Side-chain replacements in a minibinder against a Methylobacterium response regulator

The starting design is a helical minibinder of 76 residues that sits with its second and fourth helices against a response regulator from Methylobacterium. All structures and outcomes described here come from prediction, and no affinity has been measured.

Target sequence: AARAAAILVVDDDAEVRHVTASFINGFGYDEIEASDGAAALALMEQRRFDLVVADLAMPGMTGVELAAEVRSRWSEVPVLILTGHAEAVEIPPDLPVLTKPFQSAELARRVSLLLGDAPGT

Starting binder sequence: MSIEDAADEIIELYINGDSIDAIDKLINFARENSDEDAEELIDLLYEKMKEAKKKYGPKGKKLLRFRYLIEMFFNR

Predicted starting complex, target first:
């Protein structure tokens, strides 16, 4: 039987993280939450994920730094960065970004695209 | 239960520190009801937040954060 994609949601803001995770769950994916980059990496060492969705502005390890670690150690796993308008200018252009505010439908489309889910397949 | 009752419950949950439960109630309402009813709920939440300082005093400051969350994810 096919399993739902597993998505890791990383954000140090518990309320924002919960909304993001709730949207992802509502799209039909499995989701796991992490409160910082170190916790995210520890989870990735324990289990497989199909996508990481990470906030940019986190204390300690930023979303860009997390994405670099994920690219280095789990090169097959894409990372989507969530960020505010002003911060988006400083993100490497090859890293997928979704700018806040966004609607749940836009998040769903970006996640589906990164997972390689072809519509109708 | 009325949309106003739902708004009151959501605000009470958020003010009292049960913020995850408050967020869940809002998300579930929006998923299970019409867009028009969800917009009415959001309008009621905004109106009740204006009154919150009178009712909750300093705890009402938490509702500034809640308003920001609603605007971020539900701004309709």
């Amino acid at each position: 039987a096919a399993r739902a994609a597993a998505i890791l949601v990383v954000d140090d803001d518990a309320e924002v993280r919960h909304v993001t995770a709730s949207f992802i769950n509502g799209f039909g994916y499995d989701e796991i939450e992490a409160s910082d980059g170190a916790a995210a990496l520890a989870l990735m060492e324990q289990r497989r994920f199909d996508l990481v969705v990470a906030d940019l502005a986190m204390p300690g390890m930023t979303g860009v730094e997390l994405a670099a670690e994920v690219r280095s150690r789990w090169s097959e796993v894409p990372v989507l960065i969530l960020t505010g308008h002003a911060e988006a200018v400083e993100i490497p252009p090859d890293l997928p970004v979704l700018t806040k505010p966004f609607q749940s439908a836009e998040l769903a489309r970006r996640v589906s695209l990164l997972l390689g889910d072809a519509p109708g397949t | 239960m009325s949309i106003e009752d739902a708004a009151d419950e959501i605000i009470e949950l958020y003010i009292n520190g049960d913020s995850i439960d408050a967020i869940d109630k809002l998300i579930n309402f929006a998923r299970e009801n019409s867009d028009e009813d969800a917009e009415e709920l959001i309008d009621l939440l905004y109106e009740k937040m204006k009154e919150a300082k009178k009712k909750y005093g300093p705890k009402g400051k938490k509702l500034l954060r809640f308003r920001y969350l609603i605007e971020m994810f539900f701004n309709r």

Binder Y14 and S19 hydrogen-bond to target E15, and binder R65 forms salt bridges with target D13 and E15. Along helix 2 of the binder, I20 and D24 meet target H18, the latter through a hydrogen bond, while I23 covers target E15, H18 and V19, and I27 touches target V19. Along helix 4, binder L69 lies against target E15 and V16, M72 against target K100, and F73 against the hydrophobic patch of target V16, V19, F23 and F102. All replacements are in the binder, and each design is made from, and compared with, the best design so far.

Together, R31->Y and R76->A leave predicted affinity about unchanged. In helix 2, arginine 31 only grazes target G26, and tyrosine brushes target F23, G26 and F27. Loop residue 76 goes from no lasting contact to a faint one with target P101. Both positions seem peripheral, and the starting design is retained.

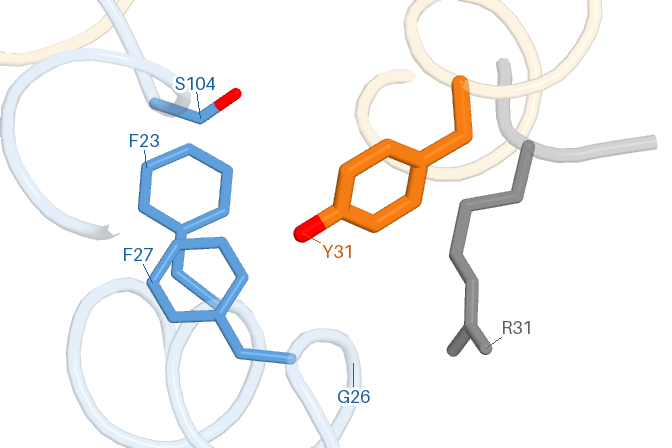
R31->Y beside target F23, G26, F27 and S104, with the old side chain in gray, the new one in orange and target residues in blue. Each close-up shows one of several predicted models, with close polar atoms joined by dashes; the text goes by what most predictions agree on, which may be fewer bonds.

Introduced into the binder, R65->Y gives a predicted affinity that is essentially conserved. The salt bridges to target D13 and E15 disappear, but tyrosine hydrogen-bonds to D13 and rests against E15, which may compensate. With no clear gain, R65 stays.

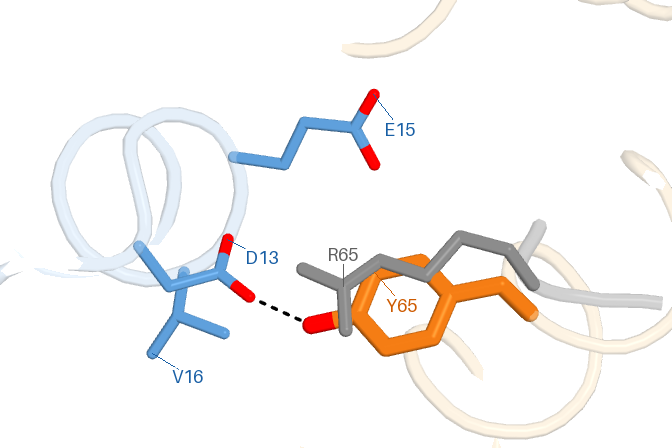
R65->Y with target D13, E15 and V16.

Should N75->T be made, recognition of the target is predicted to improve. In the binder's terminal loop, asparagine makes only slight contact with target Q103, whereas threonine settles against target P101. Its methyl group plausibly suits the nonpolar proline ring better than an amide does. This becomes the best design so far.

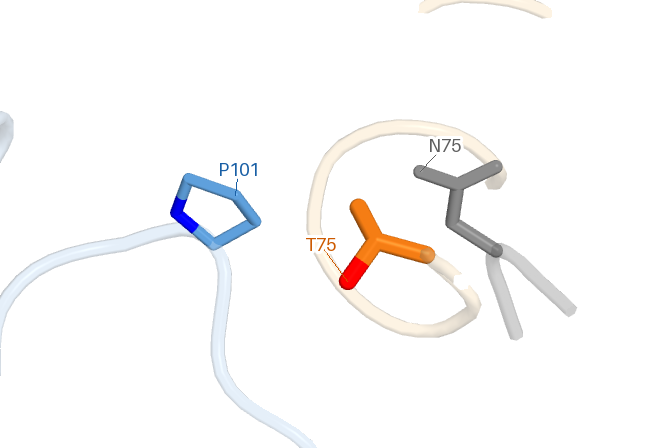
N75->T with target P101.

Predicted affinity after M72->K, F73->L and F74->L is greatly reduced. Before the change, binder M72 touches target V16 and K100 and shares a backbone hydrogen bond with target F102, binder F73 covers the hydrophobic patch, and binder F74 meets target F23. The variant cannot be placed reliably on the target. Removing two aromatic rings and putting a positive charge near target K100 could each contribute, and the design is set aside.

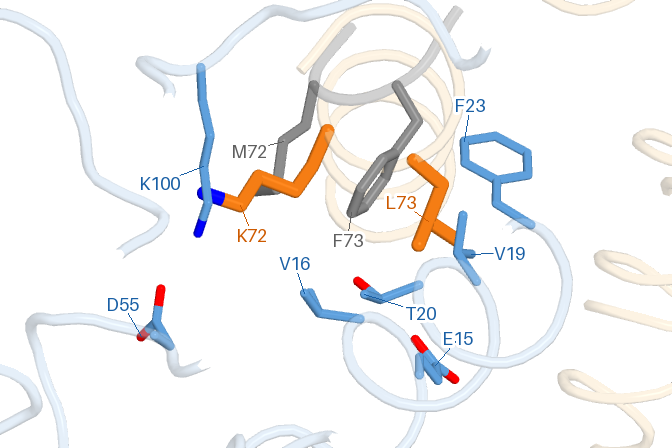
F73->L and M72->K laid onto the earlier design's pose, near target V16, V19, F23 and K100.

For S19->H, I23->L and F73->Y, the computed verdict on binding is strongly unfavorable. The original residues supply a hydrogen bond to target E15, cover for target H18 and V19, and the ring on the hydrophobic patch, respectively. The variant's position is uncertain, so its contacts are unknown. Crowding at 19, altered branching at 23 or a buried hydroxyl at 73 might be responsible. None is kept.

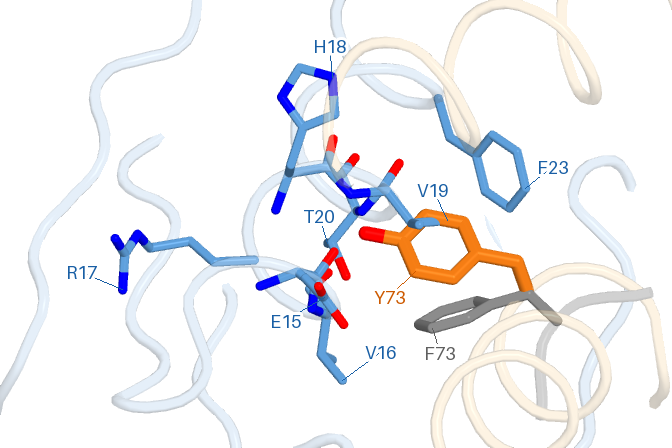
F73->Y laid onto the earlier design's pose, near target V16, V19, T20 and F23.

One would expect the R65->F variant to bind more weakly than the best design so far. No dependable binding geometry emerges. Phenylalanine can form neither arginine's salt bridges nor tyrosine's hydrogen bond, which suggests that the acidic pair of target D13 and E15 needs a polar partner here. R65 is retained.

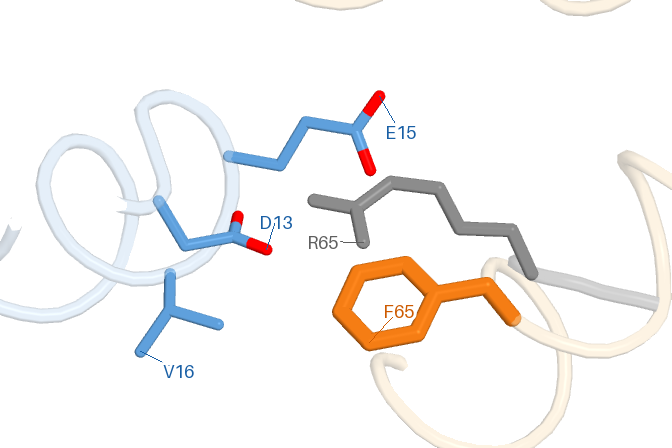
R65->F with target D13, E15 and V16.

Combining D24->L with L69->R lowers predicted affinity sharply. Leucine cannot reproduce the hydrogen bond from binder D24 to target H18, and arginine brings a long, charged side chain to where binder L69 meets target E15 and V16. Either could be costly, but the modelled complex is too uncertain to say, and both are dropped.

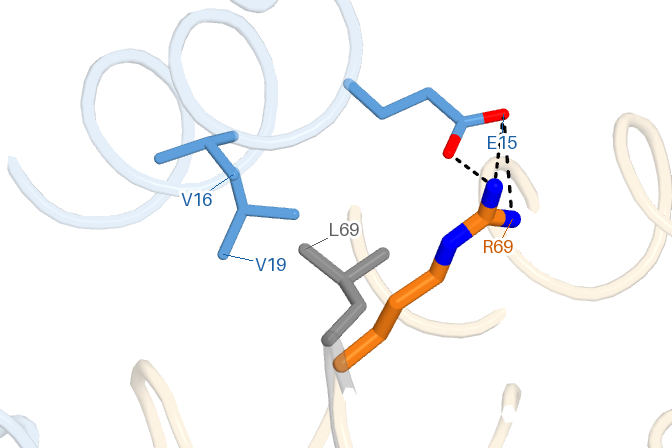
L69->R with target E15, V16 and V19.

On its own, I23->H gives a predicted affinity that is severely compromised. Binder I23 lies across target E15, H18 and V19, and with histidine the binder finds no well-defined placement. A flat, polar ring is probably a poor substitute for a branched hydrocarbon at this central spot. Isoleucine stays.

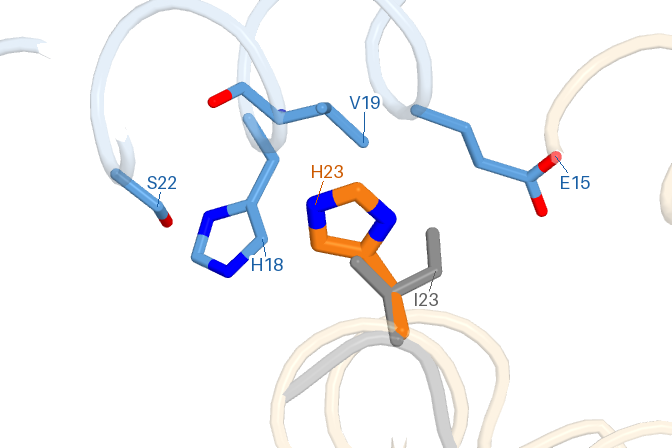
I23->H laid onto the earlier design's pose, with target E15, H18, V19 and S22.

Should D24->S, L69->Y and M72->L be made, predicted recognition deteriorates greatly. The set shortens the hydrogen-bonding partner of target H18, enlarges the residue against target E15 and V16, and puts a branched chain in place of the flexible methionine beside target K100. With no trustworthy model of the complex, these effects cannot be separated. The design is discarded.

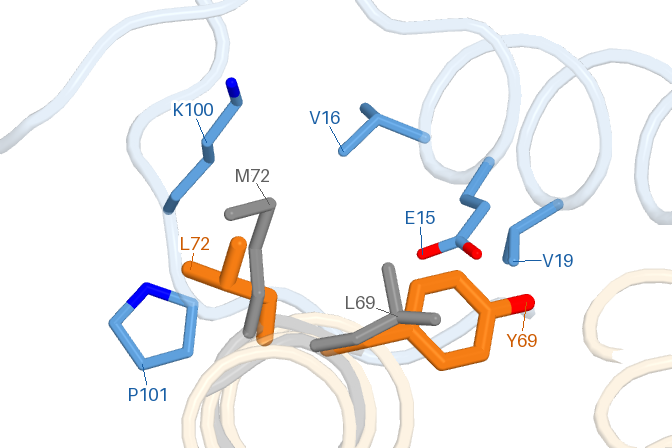
M72->L and L69->Y laid onto the earlier design's pose, near target E15, V16, K100 and P101.

After S19->F and F73->M, computed affinity is much reduced. Phenylalanine at 19 is bulky and has no hydroxyl to offer target E15, while methionine at 73 remains nonpolar but lacks the broad ring that covers target V16, V19, F23 and F102. Either loss may matter, although the binder's placement is unresolved. Neither replacement is carried forward.

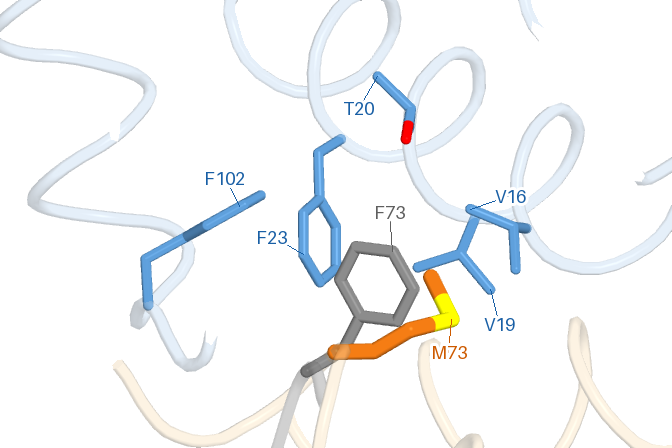
F73->M laid onto the earlier design's pose, with target V16, V19, T20, F23 and F102.

Looking at L69->F, the predicted verdict is strongly unfavorable. Leucine fits against target E15 and V16, whereas the phenylalanine variant has no reliable docked arrangement. Both residues are hydrophobic, so size or shape is the likely problem, a reading consistent with the earlier sets containing arginine or tyrosine here. L69 is retained.

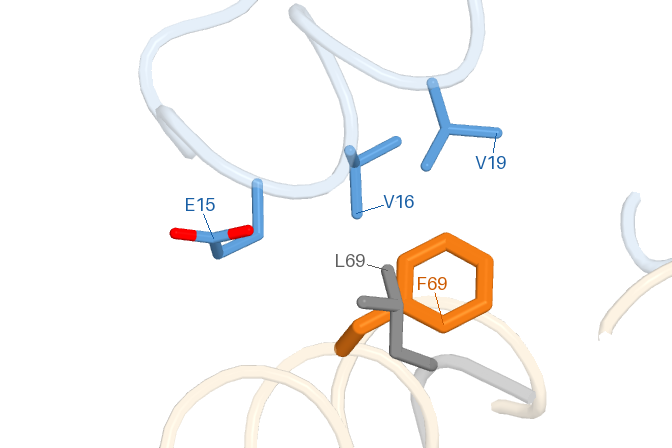
L69->F with target E15, V16 and V19.

The Y14->E variant would be expected to bind more weakly. From helix 1, binder Y14 both leans on target E15 and hydrogen-bonds to it. The variant's contacts cannot be established, but glutamate removes the hydrogen-bond donor and probably sets one negative charge against another. Y14 stays.

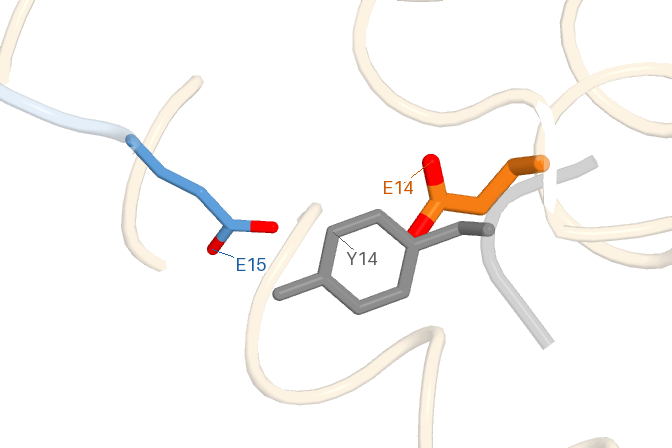
Y14->E with target E15.

Together, I20->K, L69->I and T75->P raise predicted affinity substantially. Lysine 20 keeps the contact with target H18, and isoleucine 69 still touches target E15 but no longer V16. Where threonine meets only target P101, proline 75 lies along P101, F102 and Q103 and makes a backbone hydrogen bond to Q103. Binder D24 also gains a hydrogen bond to target S22, and binder F73 reaches target K100. Proline may hold the loop in a complementary shape, though no design isolates its contribution. All three enter the best design so far.

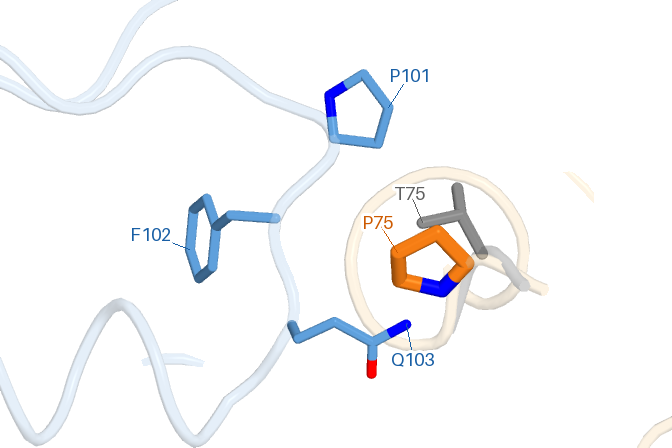
T75->P with target P101, F102 and Q103.

Introduced as a pair, I23->N and R65->N give a predicted affinity that is badly compromised. Both asparagines hydrogen-bond to target E15, but residue 23 leaves target H18 while keeping V19, and residue 65 loses both salt bridges. Binder S19 lets go of target E15, and binder F73 of target K100. New contacts from binder I69 and M72 to target V16 apparently cannot make up for the lost charge pairing and nonpolar cover. The pair is dropped.

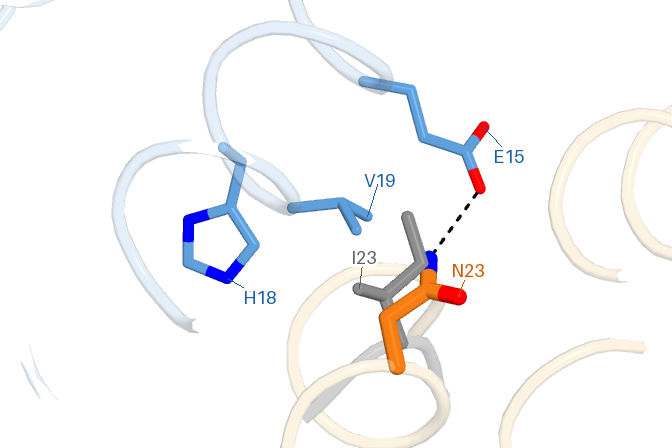
I23->N with target E15, H18 and V19.

Should R31->M be made, recognition is predicted to deteriorate. Methionine lies against target F23, G26 and F27, where arginine only skims G26. However, binder I27 trades target V19 for S22, and binder F73 loses target K100. Closer contact at the edge may therefore come at the expense of the central fit. R31 is retained.

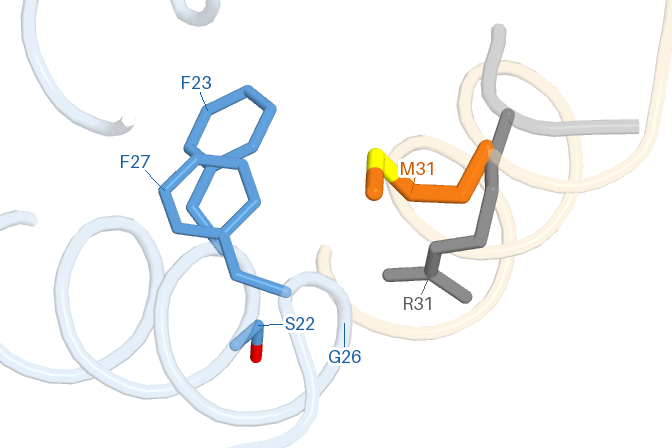
R31->M with target S22, F23, G26 and F27.

Modelled affinity after D24->T, I27->L and E71->V is greatly reduced. Threonine 24 keeps the hydrogen bond to target H18 but loses the close packing there and the bond to target S22. Leucine 27 keeps target F23 but loses V19, and residue 71 remains marginal to target P101. Although binder K20 gains a backbone hydrogen bond to target H18, the looser fit of helix 2 is a plausible cause. The set is not kept.

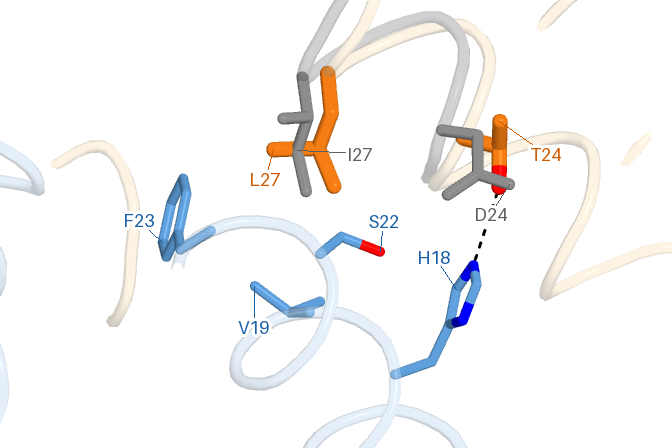
I27->L and D24->T with target H18, V19, S22 and F23.

For I27->L with I69->R, the computed verdict is strongly unfavorable. Binder I27 normally contacts target V19 and F23, and binder I69 contacts target E15, but the variant cannot be positioned with confidence. Arginine might seem a natural partner for E15, yet both designs containing it at 69 fare poorly, as do both with leucine at 27. Neither replacement is tested alone, and both isoleucines stay.

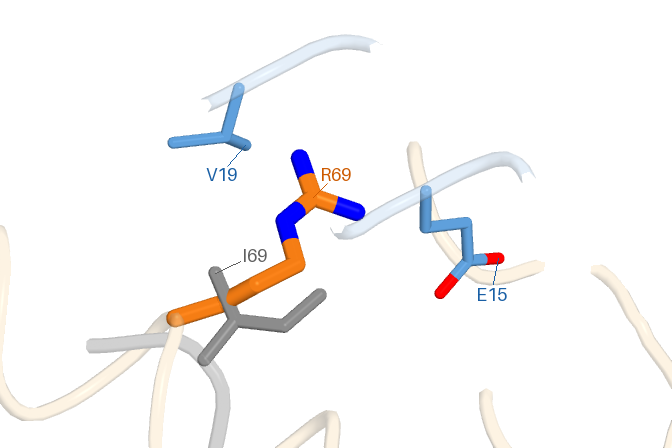
I69->R with target E15 and V19.

One would expect the variant with R65->K and Y68->W to bind more tightly than the best design so far. Lysine preserves the salt bridges to target D13 and E15 and also lies against E15, while binder I69 loses its contact with that residue. In helix 4, tyrosine 68 has no consistent target contact, and tryptophan lightly touches target V16 and K100. A closer fit to the acidic pair, extra nonpolar cover or both may explain the gain. Both replacements are carried forward.

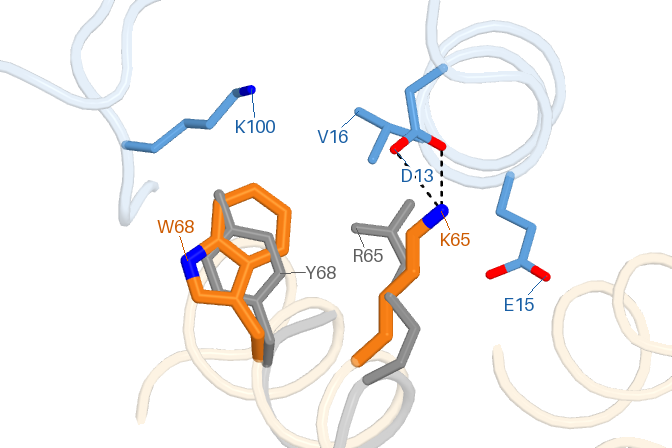
R65->K and Y68->W with target D13, E15, V16 and K100.

This design is the best overall. It differs from the start by I20->K, R65->K, Y68->W, L69->I and N75->P, is predicted to bind far better, and has a confidently modelled interface.

Final binder sequence: MSIEDAADEIIELYINGDSKDAIDKLINFARENSDEDAEELIDLLYEKMKEAKKKYGPKGKKLLKFRWIIEMFFPR

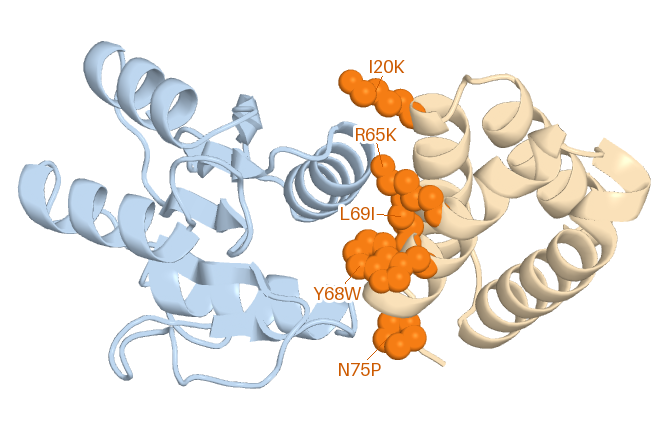
The whole final complex, with the target in pale blue, the binder in pale orange and side chains that differ from the start as orange spheres.

At target D13 and E15, the predictions favor hydrogen-bond donors at binder positions 14 and 19 and a long polar side chain at 65. Lysine occupies 65 in the best design, and arginine and tyrosine perform about equally. Phenylalanine at 65 and glutamate at 14 are each disfavored.

Along target H18, V19, S22 and F23, the predictions favor isoleucine at binder positions 23 and 27, with aspartate at 24 for hydrogen bonding. Over the hydrophobic patch and target K100, they favor keeping binder M72, F73 and F74, although these are only ever replaced in combinations. Position 69 appears to need a moderately sized aliphatic residue, leucine or isoleucine. Against the target loop from P101 to Q103, threonine at binder position 75 is preferred to asparagine, and proline belongs to the set with the largest predicted gain.

The predictions argue against polar residues at binder position 23, aromatic or long charged residues at 69, and methionine at 31, where added contact at the rim accompanies lost contact at the center.